# Shaping a minibinder against a nitrite reductase subunit

The target is a subunit of assimilatory nitrite reductase from Leptospirillum.

Target sequence: MKRMPLELSVPIPEKGGVSVEVGSRAVAVFKVDGKIRAIDNTCPHRGGPLAEGPLDGSVVRCPLHMWAFDVTTGISSNRPGVQVGCYEVVEEGGRHFISLPD

Starting binder, 78 residues: SLAATMAVFNDFMAKLQEIIDDLKAQGSPLLDQVKLMKEKQEKQALKLIREGKITAAELKESADEALENIREYVRKNQ

Backbone model:
Amino acid sequence: MKRMPLELSVPIPEKGGVSVEVGSRAVAVFKVDGKIRAIDNTCPHRGGPLAEGPLDGSVVRCPLHMWAFDVTTGISSNRPGVQVGCYEVVEEGGRHFISLPD
Amino acid sequence: SLAATMAVFNDFMAKLQEIIDDLKAQGSPLLDQVKLMKEKQEKQALKLIREGKITAAELKESADEALENIREYVRKNQ
């Protein structure tokens, strides 16, 4: 795991997310219950942008085919055995950092 | 062909619009959400068509899956 800055240049929407590039990864970033949550932005089905889908509680749906993912775990709630990466985000000194695989 | 692919696209958009029209007639709270989904579907499909990255058959398969899943979502959340 490698800790990298998470640059939030725009506010995170209350009922959606933002896509942030960290290194070569696109990461979908959400705020759920006051906590920053991060998953892969690319839906494993056909590459839909998860940050752009509807968010209900902790569950985001890919806007292309409605595959649903819990942003706190990365696990799909409606496609058994399917998941995306889910990454720890911490705040230190008013800045955010994300832990990504090497 | 491009003509075949555009025919599939137009049919897909029409079917999404039928879902939207039904939600509007019912006064459904899901109306705005499904309108947004249609916008995302339209944008993505047109991008792939413009870039030559999708065939008519591939678009038809993707569209049928999207419609099935969106109809299921609507049914479960009303």

The site consists mostly of loops. Target residues P49, P54, P63, L64 and M66 offer nonpolar surface, while H45, E52, H65, W67 and R79 offer polar or charged groups. The binder faces them with helices 2 and 3.

All structures and effects here come from computation, not experiment. Each step changes the template, meaning the best design so far. Residues belong to the binder unless marked as the target's.

## 1. E65->M

Bearing E65->M, the binder is predicted to bind far less strongly. E65, on helix 3, hydrogen-bonds to target H45 and W67 and rests against target H65. Methionine lacks the carboxylate for those bonds, which may explain why the variant has no reliable placement.

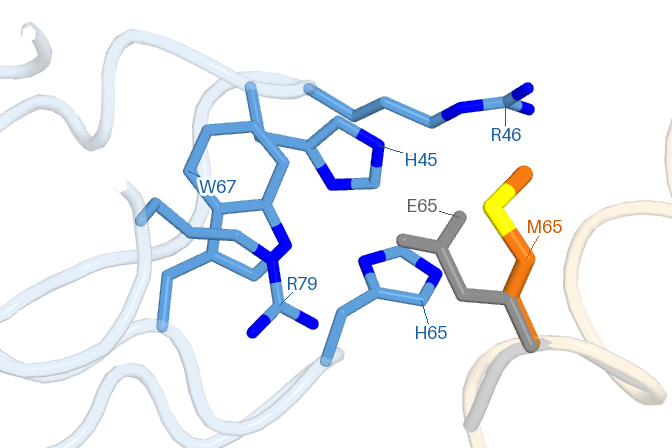
E65->M laid onto the earlier pose, with the old side chain gray, the new one orange, and target H45, H65, W67 and R79 blue. Throughout, dashed lines are the polar contacts of just the one model drawn; a bond that most other predictions lack is treated as absent in the text.

## 2. E65->A

With E65->A, predicted binding is greatly diminished. Alanine removes both the hydrogen-bonding group and most of the side chain that lies against target H65. No dependable complex emerges.

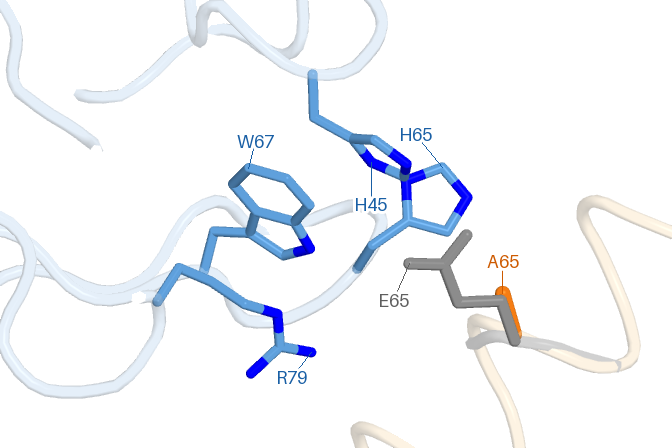
E65->A laid onto the earlier pose, with target H45, H65 and W67.

## 3. A66->M

The computed verdict on A66->M is an impaired binder. A66, on helix 3, only grazes target L64 and H65. Methionine may need more room than is available, though the variant's placement is too uncertain to confirm this.

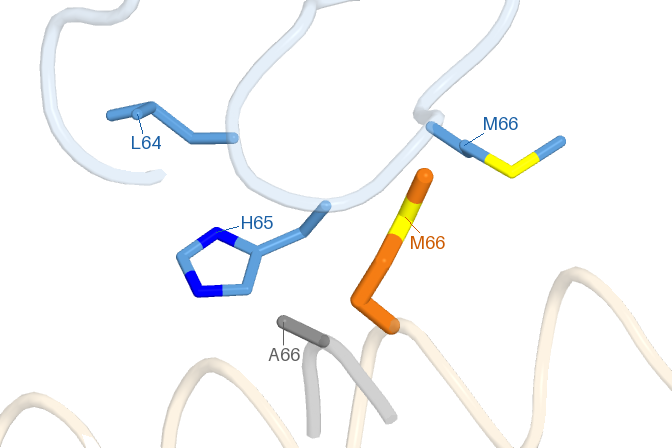
A66->M with target L64, H65 and M66.

## 4. E65->N

E65->N sharply reduces modelled engagement relative to the template, leaving no trustworthy pose. Asparagine can hydrogen-bond, but it is shorter than glutamate and neutral. Together, the replacements at 65 suggest that target H45 and W67 call for glutamate's reach, its charge, or both.

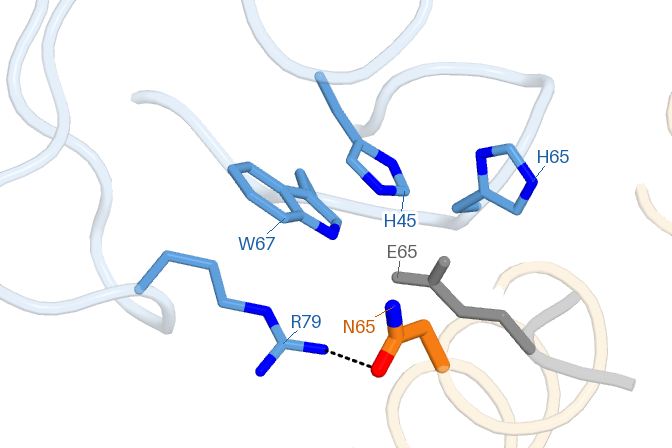
E65->N with target H45, H65 and W67.

## 5. Q41->V, S62->L, A66->L

Computed binding for Q41->V, S62->L and A66->L together is much weaker. In the template, Q41 hydrogen-bonds to the backbone of target L64, and S62 to target H65. Nonpolar side chains cannot do this, and L66 adds bulk. The variant docks unconvincingly, and no single change can be blamed.

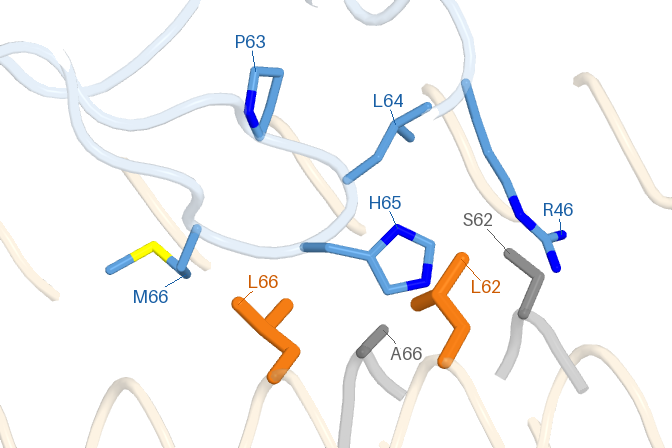
A66->L and S62->L with target L64, H65 and M66.

## 6. Y73->K

Y73->K is expected to impair binding severely. The tyrosine, on helix 3, lies against target R61 and M66. The variant has no clear placement, plausibly because lysine removes a broad ring and brings positive charge toward an arginine.

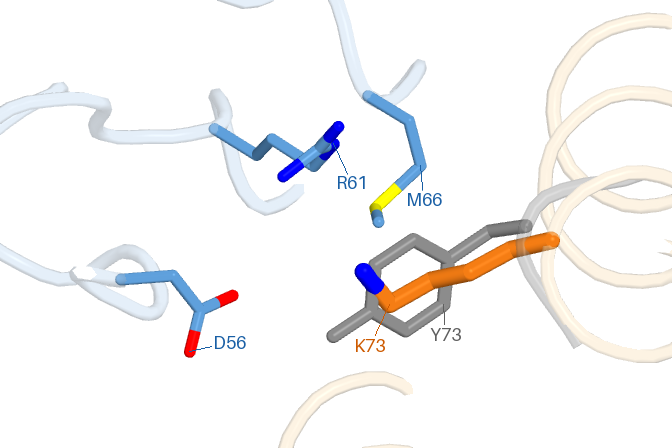
Y73->K laid onto the earlier pose, with target D56, R61 and M66.

## 7. K40->R, S62->P, Y73->I

Carrying K40->R, S62->P and Y73->I, the binder is predicted to bind far less strongly. The template's K40 forms a salt bridge with target E52, S62 bonds to target H65, and Y73 covers target R61 and M66. Proline may disturb helix 3, or the lost ring may matter; the uncertain complex cannot tell us.

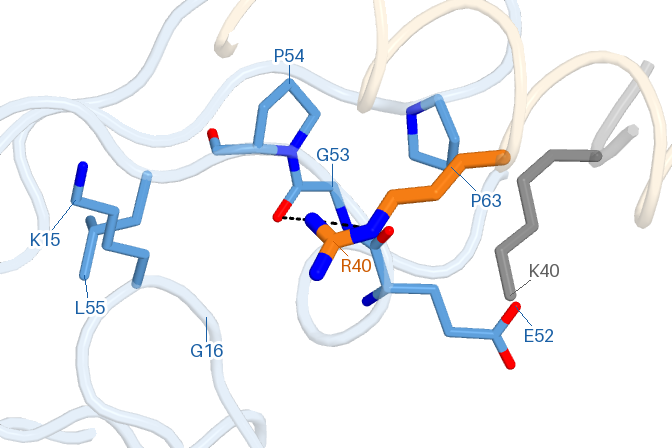
K40->R with target E52, P54 and P63.

## 8. M37->Y

With M37->Y, predicted binding is diminished. M37, on helix 2, nestles against target P54 and M66. A rigid ring may fit there less easily than flexible methionine, but the variant gives no reliable structure to inspect.

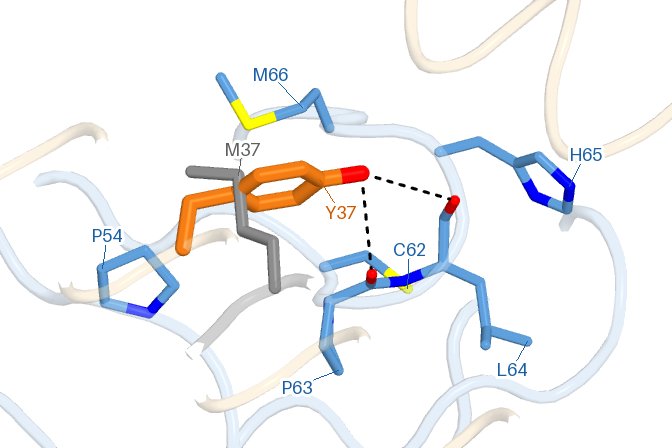
M37->Y with target P54, P63 and M66.

## 9. A4->E

The computed verdict on A4->E is a roughly equivalent binder. Position 4 lies on helix 1, and neither side chain keeps contact with the target. The starting design remains the template.

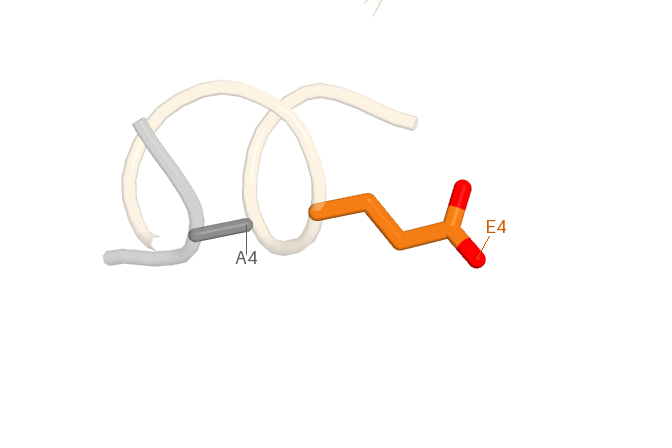
A4->E, with no target residue near enough to draw.

## 10. Q44->V

Q44->V greatly improves modelled engagement and enters the template. On helix 2, glutamine leans on target L64, whereas valine meets target E52 and P63, and the binder shifts. Q33 now reaches target D56, and L36 touches target K15 and P54.

The shift costs K40 its salt bridge and Q41 its contacts with target L64. A compact nonpolar residue apparently seats helix 2 well enough to outweigh these losses.

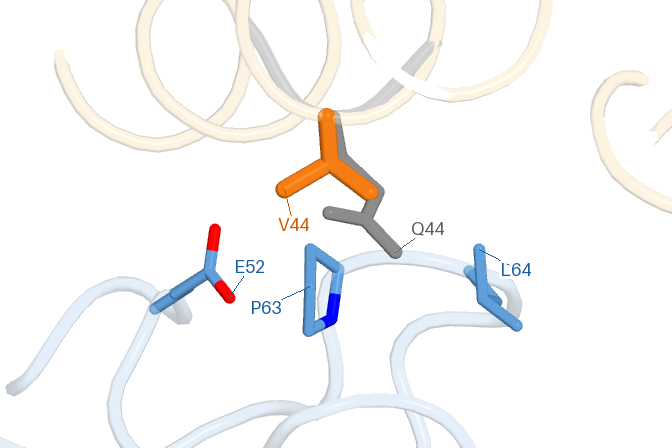
Q44->V, with the old binder laid onto the new pose beside target E52, P63 and L64.

## 11. N69->G

Computed binding for N69->G is much weaker. Asparagine hydrogen-bonds to the backbone of target H65, while glycine merely brushes target M66. K47 gains a salt bridge to target E52, but the lost bond and a more flexible helix 3 probably cost more.

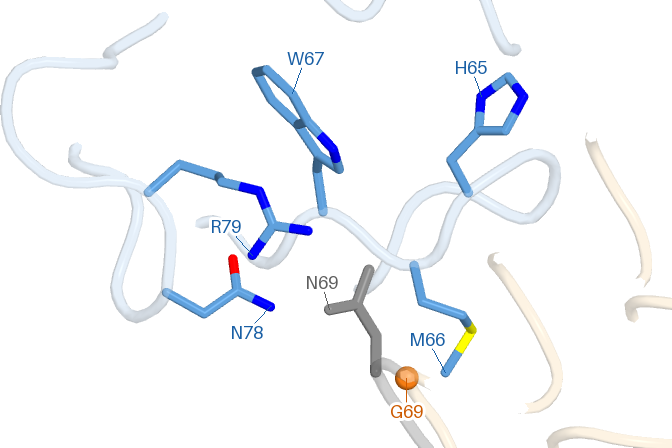
N69->G with target H65, M66 and W67.

## 12. M37->Y

On the V44 template, M37->Y is expected to impair binding severely. Methionine contacts target P54, R61 and M66. Tyrosine trades target R61 for P63 and hydrogen-bonds to the backbone of target P63 and L64.

Other hydrogen bonds rearrange, and Q41 loses its packing against target P63 and M66. Added hydrogen bonds, it seems, need not repay disturbed packing.

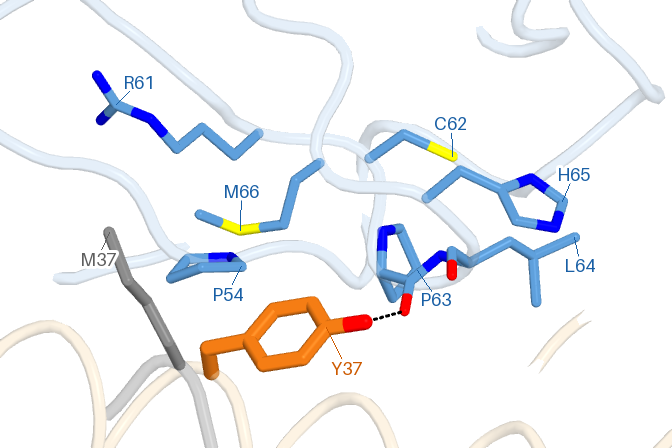
M37->Y with target P54, R61, P63, L64 and M66.

## 13. S62->F

Bearing S62->F, the binder is predicted to bind far less strongly. In this template, serine bonds to the backbone of target L64 and touches target H65. Phenylalanine yields no credible pose, perhaps because its ring is too large beside this loop.

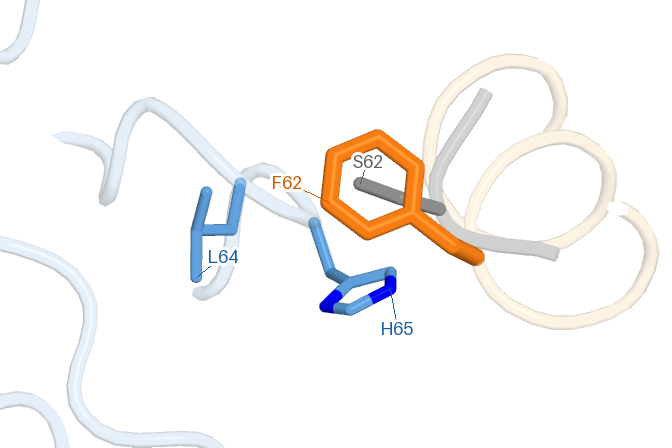
S62->F with target L64 and H65.

## 14. K47->R

With K47->R, predicted binding is enhanced, and the change is kept. Lysine, on helix 2, scarcely reaches target E52, whereas arginine forms a salt bridge with it. The longer side chain and broad guanidinium group likely close the gap.

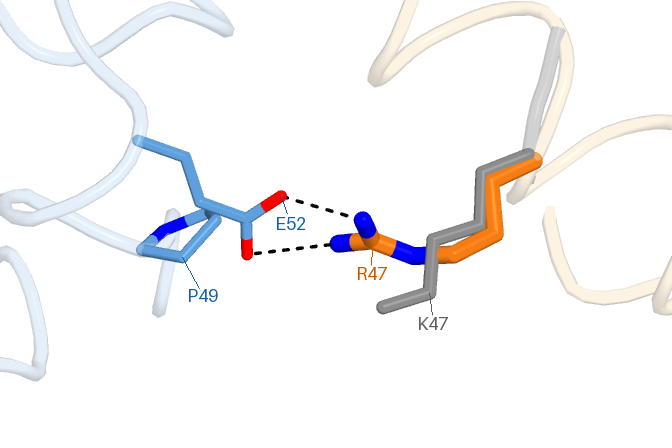
K47->R with target P49 and E52.

## 15. V44->R

The computed verdict on V44->R is a badly impaired binder. Arginine lies against target P49 and L64, leaving valine's place at target E52 and P63. Some starting hydrogen bonds return, but Q33 loses target D56 and L36 loses target K15. The long side chain seems to undo the seating that valine allows.

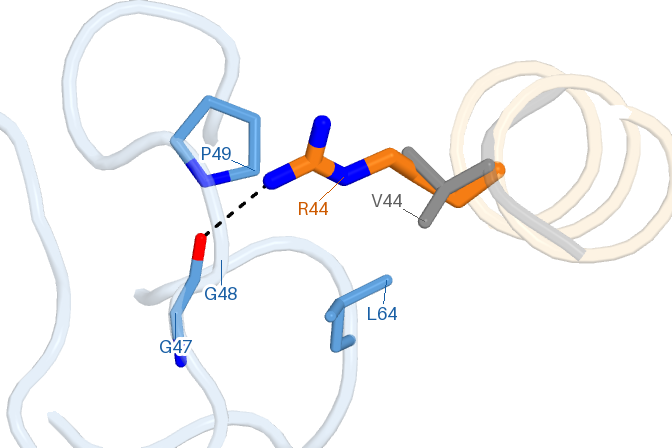
V44->R, with the old binder laid onto the new pose beside target P49 and L64.

## 16. Q41->F, S62->Q, N69->F

Together, Q41->F, S62->Q and N69->F sharply reduce modelled engagement. The original residues hydrogen-bond to the target backbone at P63, L64 and H65, respectively. Now F41 touches target L64, F69 touches target M66, and Q62 meets target R46 and H65, bonding to the latter through its own backbone. Lost bonds and added bulk are both plausible causes.

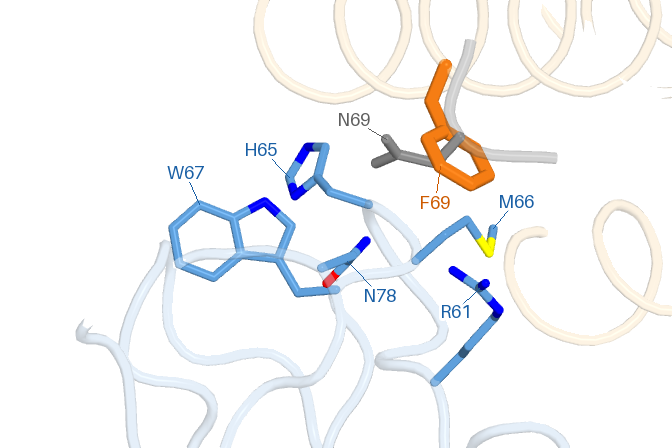
N69->F with target R61, H65 and M66.

## 17. Q33->M, Q41->I, S62->I

Computed binding for Q33->M, Q41->I and S62->I is tighter, and all three join the template. M33 keeps the contact with target D56, I41 keeps those with target P63 and M66, and I62 lies against target L64 and H65.

Positions 41 and 62 give up their bonds to the target backbone. Moderately sized nonpolar side chains may more than compensate, though the credit belongs to the set.

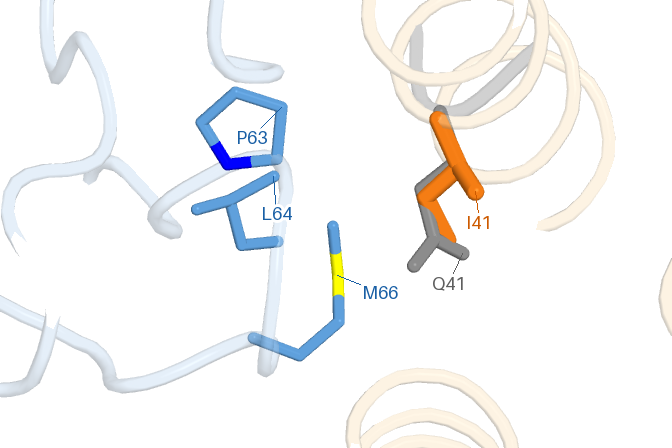
Q41->I with target P63, L64 and M66.

## 18. E18->Q

E18->Q is expected to make little difference to binding and is not kept. Neither residue at this helix 1 position has a lasting contact with the target.

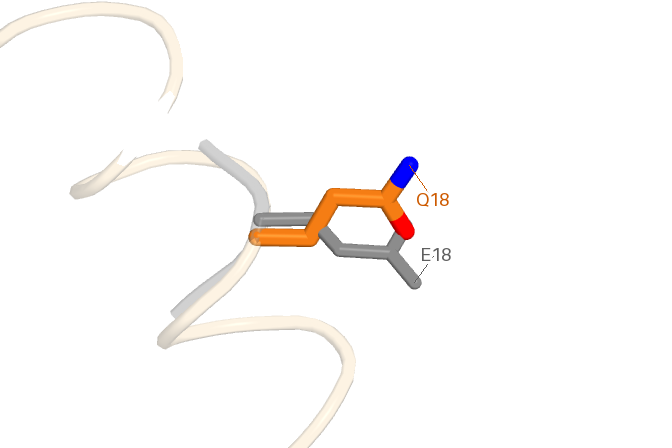
E18->Q, with no target residue near enough to draw.

## 19. K40->F, V44->M, N69->L

Carrying K40->F, V44->M and N69->L, the binder is predicted to bind far less strongly. F40 adds target E52 to lysine's contacts, and M44 adds target L64 to valine's. L69 touches target M66 but cannot bond to the backbone of target H65.

Elsewhere, M37 loses target P54, I41 loses target P63, and E65 loses a salt bridge with target R79. The local gains seem to come at the wider interface's expense.

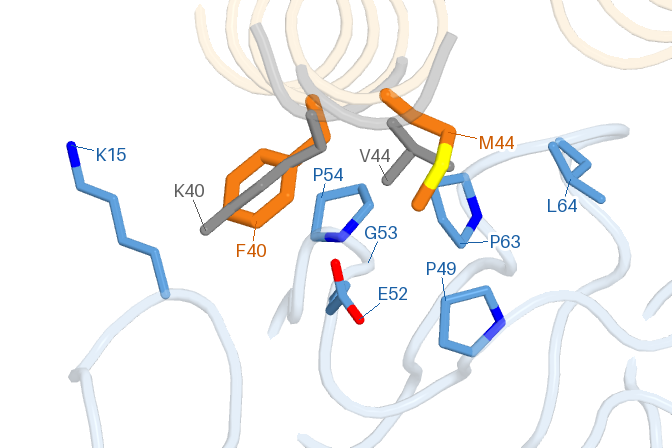
V44->M and K40->F with target P49, E52, P54, P63 and L64.

## What this target wants

The best design comes from step 17. It carries Q33->M, Q41->I, Q44->V, K47->R and S62->I, and is predicted to bind far better than the start, with a confidently modelled interface.

Final sequence: SLAATMAVFNDFMAKLQEIIDDLKAQGSPLLDMVKLMKEKIEKVALRLIREGKITAAELKEIADEALENIREYVRKNQ

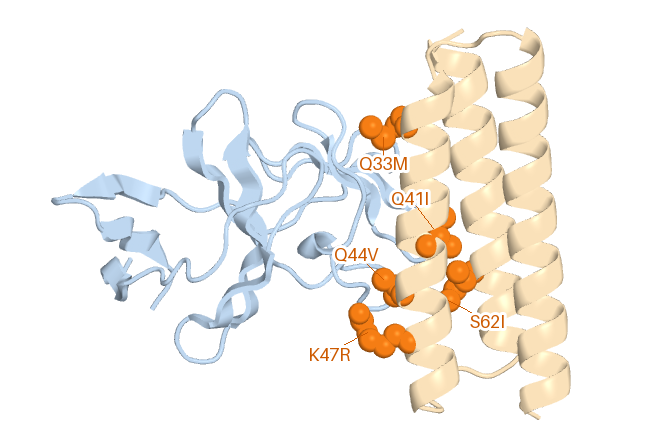
The final complex, with the target pale blue, the binder pale orange, and side chains that differ from the start as orange spheres.

On helix 2, the predictions favor compact valine at 44 against target P49, E52 and P63, flexible methionine at 37 against target P54 and M66, and arginine at 47 to pair with target E52. Isoleucines at 41 and 62, along target P63 to M66, are favored as a set with M33.

On helix 3, they favor glutamate at 65 for target H65, W67 and R79, asparagine at 69 for the backbone of target H65, small alanine at 66, and tyrosine at 73 against target R61.

They disfavor aromatic rings at 37 and 62, long side chains at 44 and 66, and giving up the polar groups at 65 and 69.